Scientist: The target is a PEGA domain-containing protein from a marine sediment metagenome. Its binding site is mostly strands, with greasy side chains lying among hydroxyls and charges. How does a binder cover the greasy parts while giving the polar groups partners to replace water? I have an 89-residue minibinder to start from.

Target: MPVTTTKIVPFLEKAELSVNTTPVKGDVAIDGKRWGKAPLLGQFAAGSYEISFGAVEGYDSPGPERVTLRAGVLIGVTAEYKGAEERRLRVRYA

Starting binder: SKEEYKKKMKNLRKELSKKYGPRYERYLKRIEKSFLKTIPKKNYFEVPLPSSLENSPEDRKIFIDATKEFQELFIEIRREKRREARRSQ

Folding the sequences together gives this model.
Amino acid sequence: MPVTTTKIVPFLEKAELSVNTTPVKGDVAIDGKRWGKAPLLGQFAAGSYEISFGAVEGYDSPGPERVTLRAGVLIGVTAEYKGAEERRLRVRYA
Amino acid sequence: SKEEYKKKMKNLRKELSKKYGPRYERYLKRIEKSFLKTIPKKNYFEVPLPSSLENSPEDRKIFIDATKEFQELFIEIRREKRREARRSQ
């Protein structure tokens, strides 16, 4: 059975994560470490990560999300900030 | 509607094919297919990466950039659906 050198090339261990936010761009942290301001794309080792979102004035931040990244797959997360004015209008009528 | 969603995704694929050139059509179809599996309320999508991207930084950049455009359209459609639901109240 021949041994091929292609098995020592680490090309399938990389996972891709894309994070975007709407309607405003928020800061994104991965496992508590700030990654940057959405939209973002990066390569990560396969594994489980917690995505959290920074505050934006006038909006309620989306809650943290846990994602499991797998080699050879692009995972995309879209998080929605809700305008505080919009939320408070609905509460006012309730 | 689901038919309207499919049409918008197909139209974006055609726009991007014109933008990037026909050599990338296979990539664009793969991305479109992944988004057609996603209903508008889902905040999460998965796109299998073709192995050919490992050996081509240019192909990788185009694939990623196109995926971002599909993601933006997906977000826009979700917001539109929410506004229509509010208007129906």

Colleague: Its first strand pairs with the target's strand from L74 to T78, and its long fourth helix lies across the neighbouring surface. Every structure and binding outcome here comes from computation rather than experiment. We compare each design with the baseline, the best one so far.

Scientist: Is predicted binding preserved with R82→N in the binder?

Colleague: Yes, essentially preserved. R82, late in the long helix, packs against the target's E80 and forms salt bridges with E80 and E86. The shorter, neutral asparagine makes no lasting contact, so those ion pairs seem to contribute little. The baseline stays.

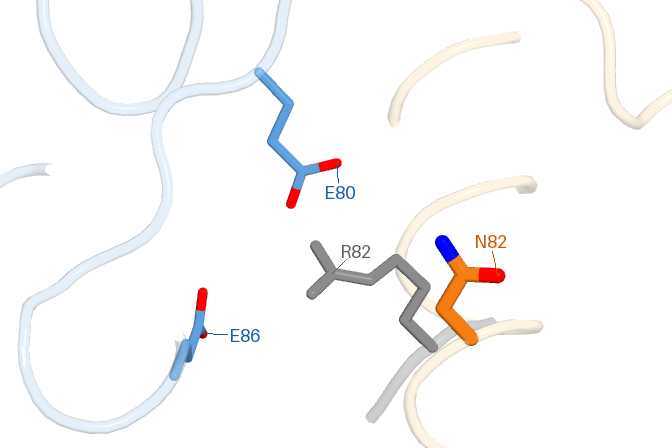
R82→N near the target's E80 and E86, with the old side chain gray, the new one orange and target residues blue. Throughout, dashed lines are the polar contacts of just the one model drawn; the description keeps to bonds found in a majority of the models.

Scientist: What would you expect from R82→H?

Colleague: Expect roughly unchanged binding. Histidine only grazes the target's E80. Again the salt bridges go at no clear cost, perhaps because water solvates these charges about as well as a partner does. We keep R82.

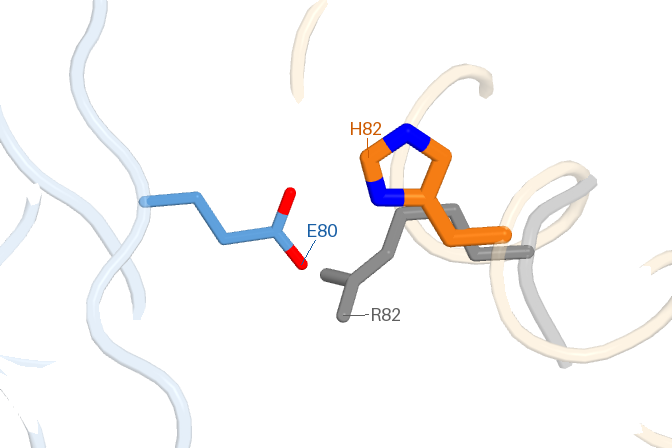
R82→H near the target's E80, with the old binder laid onto the new pose.

Scientist: Is it true that E46→D/R86→K would leave predicted binding unaffected?

Colleague: No, it would drop. In the baseline, the binder's strand residue E46 pairs with the target's R70 and packs on I75, while R86, near the helix end, pairs with the target's E86. Both replacements keep the charge but shorten the reach. The new complex has no reliable pose, so I can't trace the contacts or blame either replacement alone.

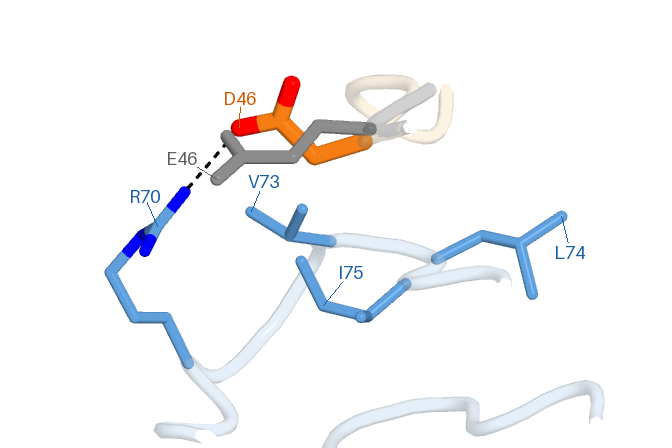
E46→D with the target's R70, V73, L74 and I75.

Scientist: Does F45→L enhance binding in the model?

Colleague: No, it reduces predicted binding. F45, in the binder's strand, makes a backbone hydrogen bond with the target's G76 and packs over it. Glycine leaves room that a flat ring can cover, and leucine may fill it less well. That is tentative, because this pose is also uncertain.

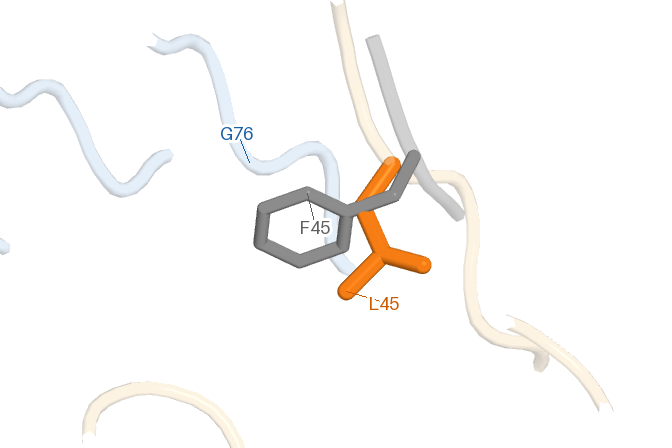
F45→L beside the target's G76.

Scientist: Is predicted binding preserved with F45→W?

Colleague: Yes, essentially preserved. Tryptophan keeps the backbone bond and the packing on the target's G76, and also reaches S18 and L74. Together with the leucine result, this suggests that the position favors an aromatic ring, with no clear reward for a bigger one. F45 stays.

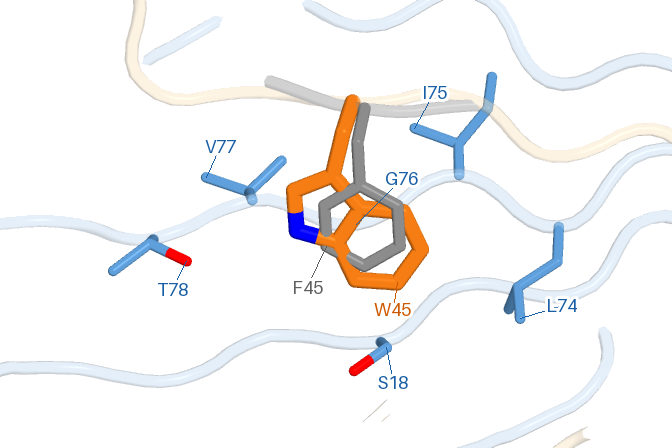
F45→W among the target's S18, L74 and G76.

Scientist: What would you expect from I64→R?

Colleague: Expect much stronger binding. I64, on the long helix, hardly reaches the target's L41 and L74. Arginine packs against L41 and E16 and forms a salt bridge with E16, which the binder's R60 gives up. It probably suits this mixed patch because its hydrocarbon stem can lie on leucine while its tip meets the carboxylate. This becomes the baseline.

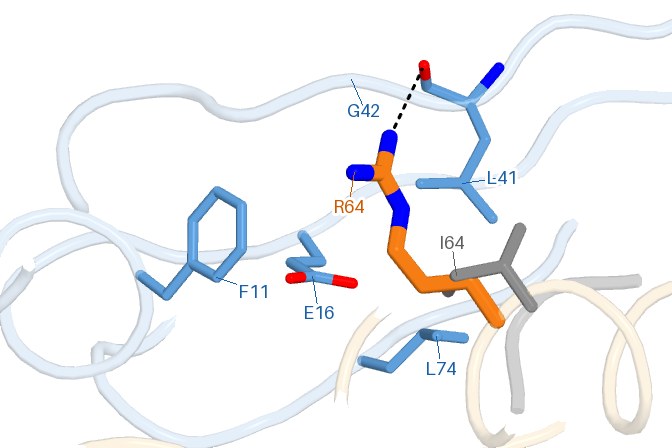
I64→R with the target's E16, L41 and L74.

Scientist: Is it true that Q71→T would leave predicted binding unaffected?

Colleague: No, it would drop sharply. Q71, further along that helix, hydrogen-bonds to the target's S18 and T78 and to the backbone of V77. Threonine only brushes N20 and T78, so although polar, it seems too short to bridge these strands. The binder's K68 and E72 also lose contact with the target's L41 and N20, respectively.

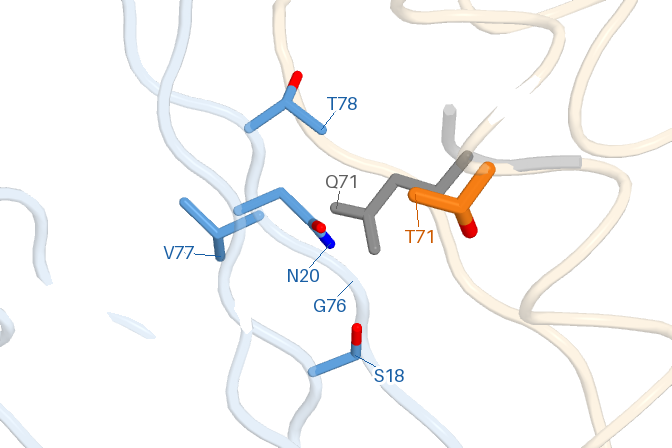
Q71→T with the target's S18, N20, V77 and T78.

Scientist: Does E46→R/R60→D enhance predicted binding?

Colleague: No, it greatly reduces it. The binder's R46 packs on the target's V73 and I75, but puts a positive charge near R70 where there was a salt bridge. On the helix, D60 loses the packing that R60 had on the target's F11. The binder's R78 also loses its pairing with the target's E80. Repulsion is a plausible cause, though the two replacements aren't separated.

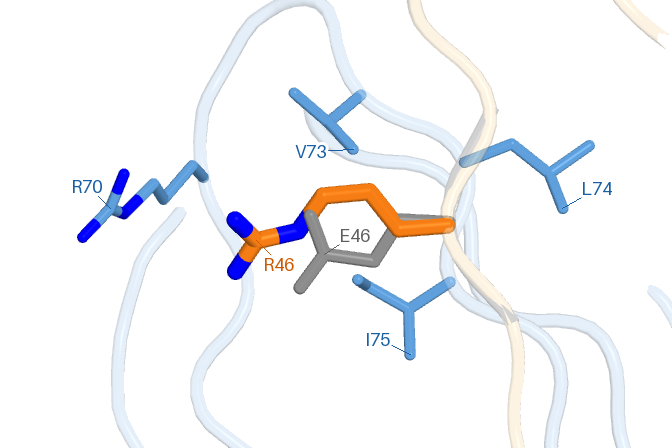
E46→R with the target's R70, V73 and I75.

Scientist: Is predicted binding preserved with E54→I?

Colleague: Yes, essentially preserved. E54, in the binder's third helix, has only glancing contact with the target's L12. Isoleucine packs on V9 and L12, but the binder's L49 loses L12, so one hydrophobic contact may simply substitute for another. We keep E54.

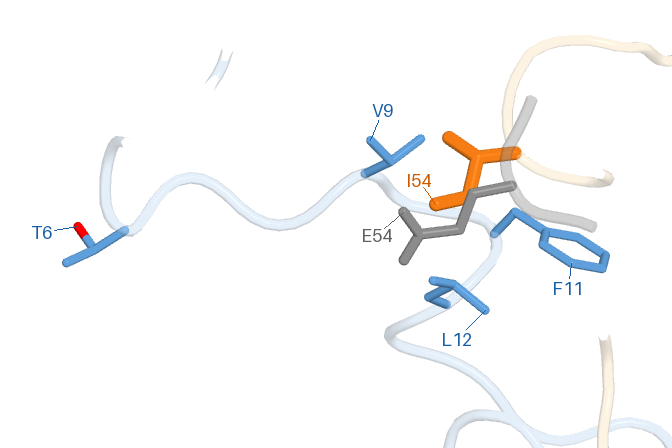
E54→I near the target's V9, F11 and L12.

Scientist: What would you expect from Q71→L?

Colleague: Expect much weaker binding. Leucine is closer to glutamine in size, but its side chain cannot hydrogen-bond, and it just skims the target's S18 and T78. The binder's K68 again loses the target's L41. With threonine also faring poorly, the position appears to need both reach and polarity.

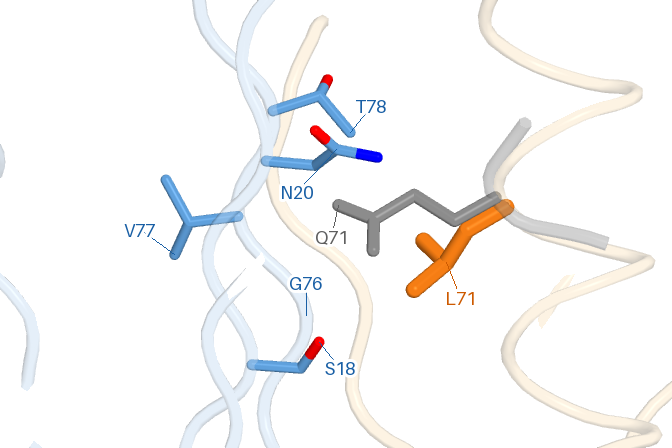
Q71→L with the target's S18, V77 and T78.

Scientist: Is it true that R60→W would leave predicted binding unaffected?

Colleague: No, it would drop. The binder's R60 rests on the target's F11, whereas tryptophan packs on E16, and the binder's L49 loses the target's L12. A bulky ring might disturb the surroundings of the salt bridge from R64, though that bridge survives and the cause is unclear.

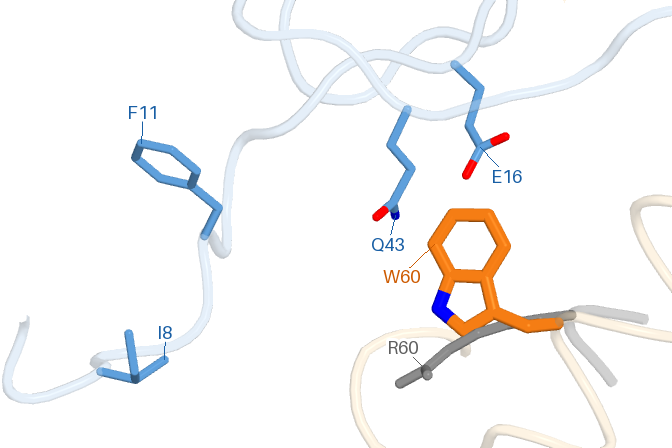
R60→W near the target's F11 and E16.

Scientist: Does R86→H enhance predicted binding?

Colleague: No, it is essentially unaltered. In this baseline the binder's R86 scarcely meets the target's E86, and histidine makes no persistent contact. There seems little to lose at this end of the helix. The baseline stands.

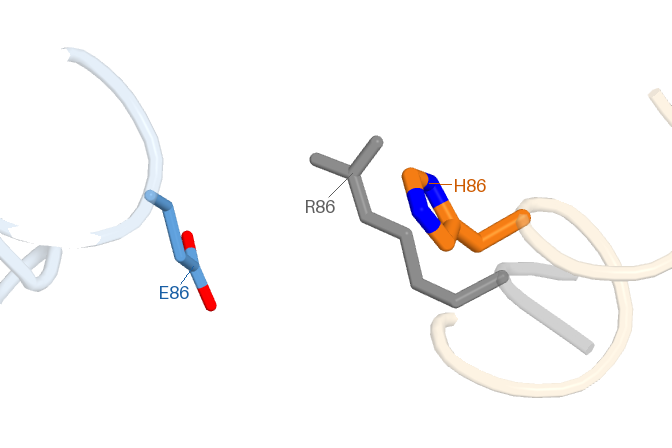
R86→H near the target's E86.

Scientist: Is predicted binding preserved with R60→M?

Colleague: Yes, essentially preserved. Methionine gives up the packing on the target's F11, and the binder's L49 again loses the target's L12. Those losses therefore seem unlikely to explain the tryptophan result by themselves. A slim, flexible chain is tolerated here, but R60 stays.

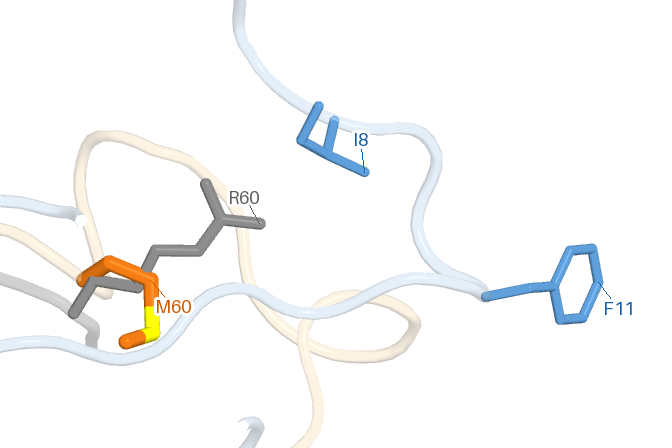
R60→M near the target's I8 and F11.

Scientist: What would you expect from Q71→H?

Colleague: Expect stronger binding, probably. Histidine keeps the hydrogen bonds to the target's S18 and T78, gives up the one to V77's backbone, and packs on S18, V19 and N20. Its ring seems to supply the reach and polarity while adding a flat packing surface. Elsewhere, the binder's Y44 gains a hydrogen bond to the target's E65, and V47 and T67 gain packing on the target's L74 and L41, respectively. The baseline now carries I64→R/Q71→H.

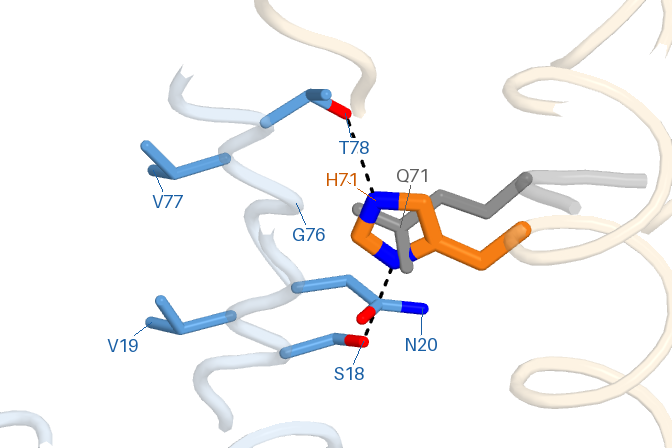
Q71→H with the target's S18, V19, N20 and T78.

Scientist: Is it true that T67→E would leave predicted binding unaffected?

Colleague: No, it would fall steeply. T67, on the long helix, packs on the target's L41 and L74. Glutamate trades that for a hydrogen bond to S18, and the binder's R64 loses its salt bridge with the target's E16. Bringing a carboxylate between leucines probably costs more in lost hydration than the new bond repays.

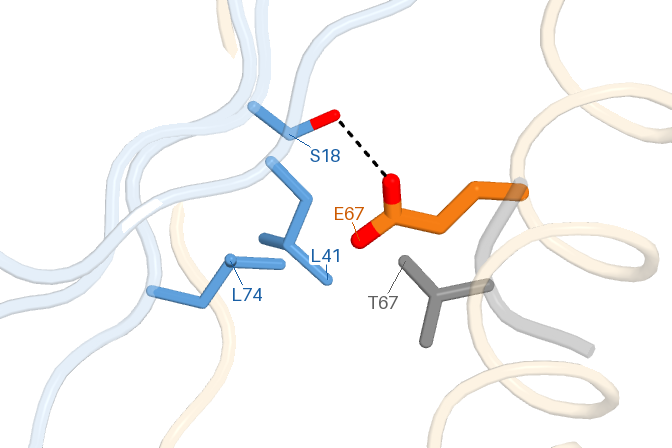
T67→E with the target's S18, L41 and L74.

Scientist: Does F45→M/R64→M enhance predicted binding?

Colleague: No, it greatly reduces it. The binder's M45 keeps the backbone bond and packing at the target's G76 but loses L74. M64 packs on the target's E16, L41 and L74 without a salt bridge, and although the binder's R60 takes over that pairing, H71 loses some packing. The result fits a preference for a ring at 45 and a positive charge at 64, without showing which matters more.

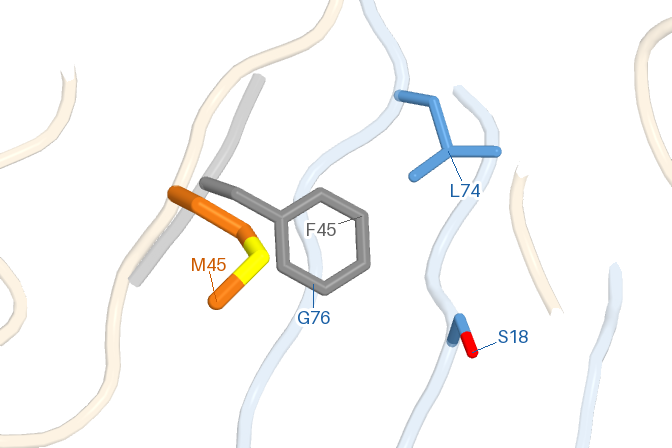
F45→M with the target's S18, L74 and G76.

Scientist: Is predicted binding preserved with E72→K/R79→E?

Colleague: Preserved and improved. Both sit on the long helix. E72 has a hydrogen bond to the target's N20 and a salt bridge with K25, whereas K72 holds no regular contact. R79 packs on the target's P23, and E79 keeps that while adding packing and a hydrogen bond at T22. The binder's L49 and E54 also gain contacts with the target's L12. A carboxylate suits a threonine hydroxyl, but neither replacement can take the credit alone. Both join the baseline.

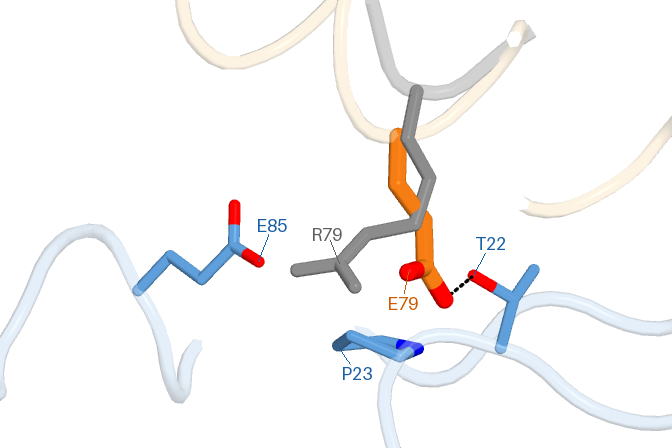
R79→E with the target's T22, P23 and E85.

Scientist: What would you expect from L49→I?

Colleague: Expect weaker binding, likely. L49, in the loop after the binder's strand, packs on the target's L12, E16, G72 and V73. Isoleucine keeps the backbone bond to G72 and trades L12 for F11 and L74, while the binder's E54 loses its hydrogen bond to L12's backbone. Branching nearer the backbone may fit this loop less well, though the contacts don't settle it.

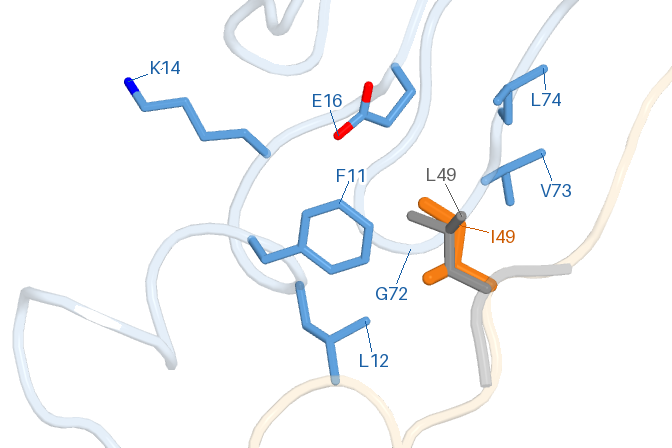
L49→I among the target's F11, L12, E16, G72, V73 and L74.

Scientist: Is it true that N43→P/F63→W would leave predicted binding unaffected?

Colleague: No, it would drop sharply. N43, just before the binder's strand, makes a backbone hydrogen bond with the target's T78. Proline lacks an amide hydrogen and restricts the backbone, which could upset the pairing. F63, on the long helix, has no stable target contact, but a larger ring could disturb the binder's own fold. No dependable pose emerges, so either could be responsible.

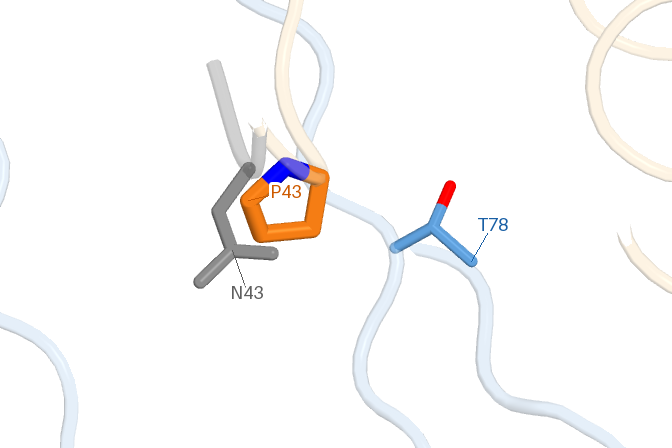
N43→P beside the target's T78.

Scientist: Which design is best overall, then?

Colleague: The one carrying I64→R/Q71→H/E72→K/R79→E. It has a confidently modelled interface and is predicted to bind far better than the starting design.

Final binder: SKEEYKKKMKNLRKELSKKYGPRYERYLKRIEKSFLKTIPKKNYFEVPLPSSLENSPEDRKIFRDATKEFHKLFIEIREEKRREARRSQ

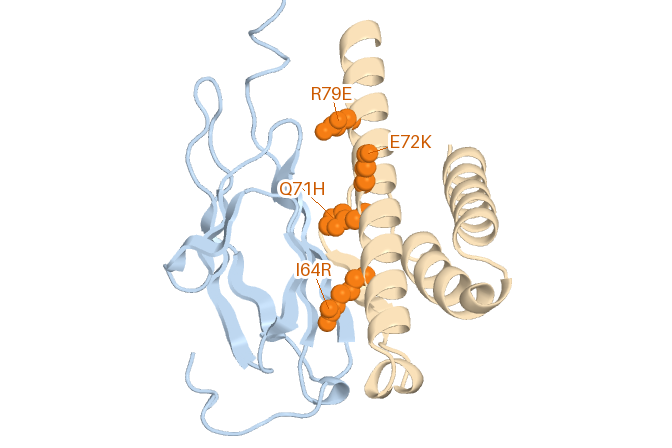
The final complex, with the target pale blue, the binder pale orange and the side chains that differ from the start as orange spheres.

Scientist: What does this target want from a binder?

Colleague: The predictions favor backbone pairing from binder positions 43 to 49, with an aromatic ring at 45 over the target's G76, leucine at 49, and probably glutamate at 46 facing the target's R70. On the helix, they favor arginine at 64 for the target's E16 and L41, a small uncharged residue like threonine at 67, and histidine at 71 between the target's S18 and T78. K72 and E79 are favored as a pair, while 54, 82 and 86 tolerate the replacements tried.

They disfavor a short or nonpolar side chain at 71, a negative charge at 67, tryptophan at 60, and leucine at 45. Arginine at 46 and proline at 43 also look risky, though each appears only alongside another replacement.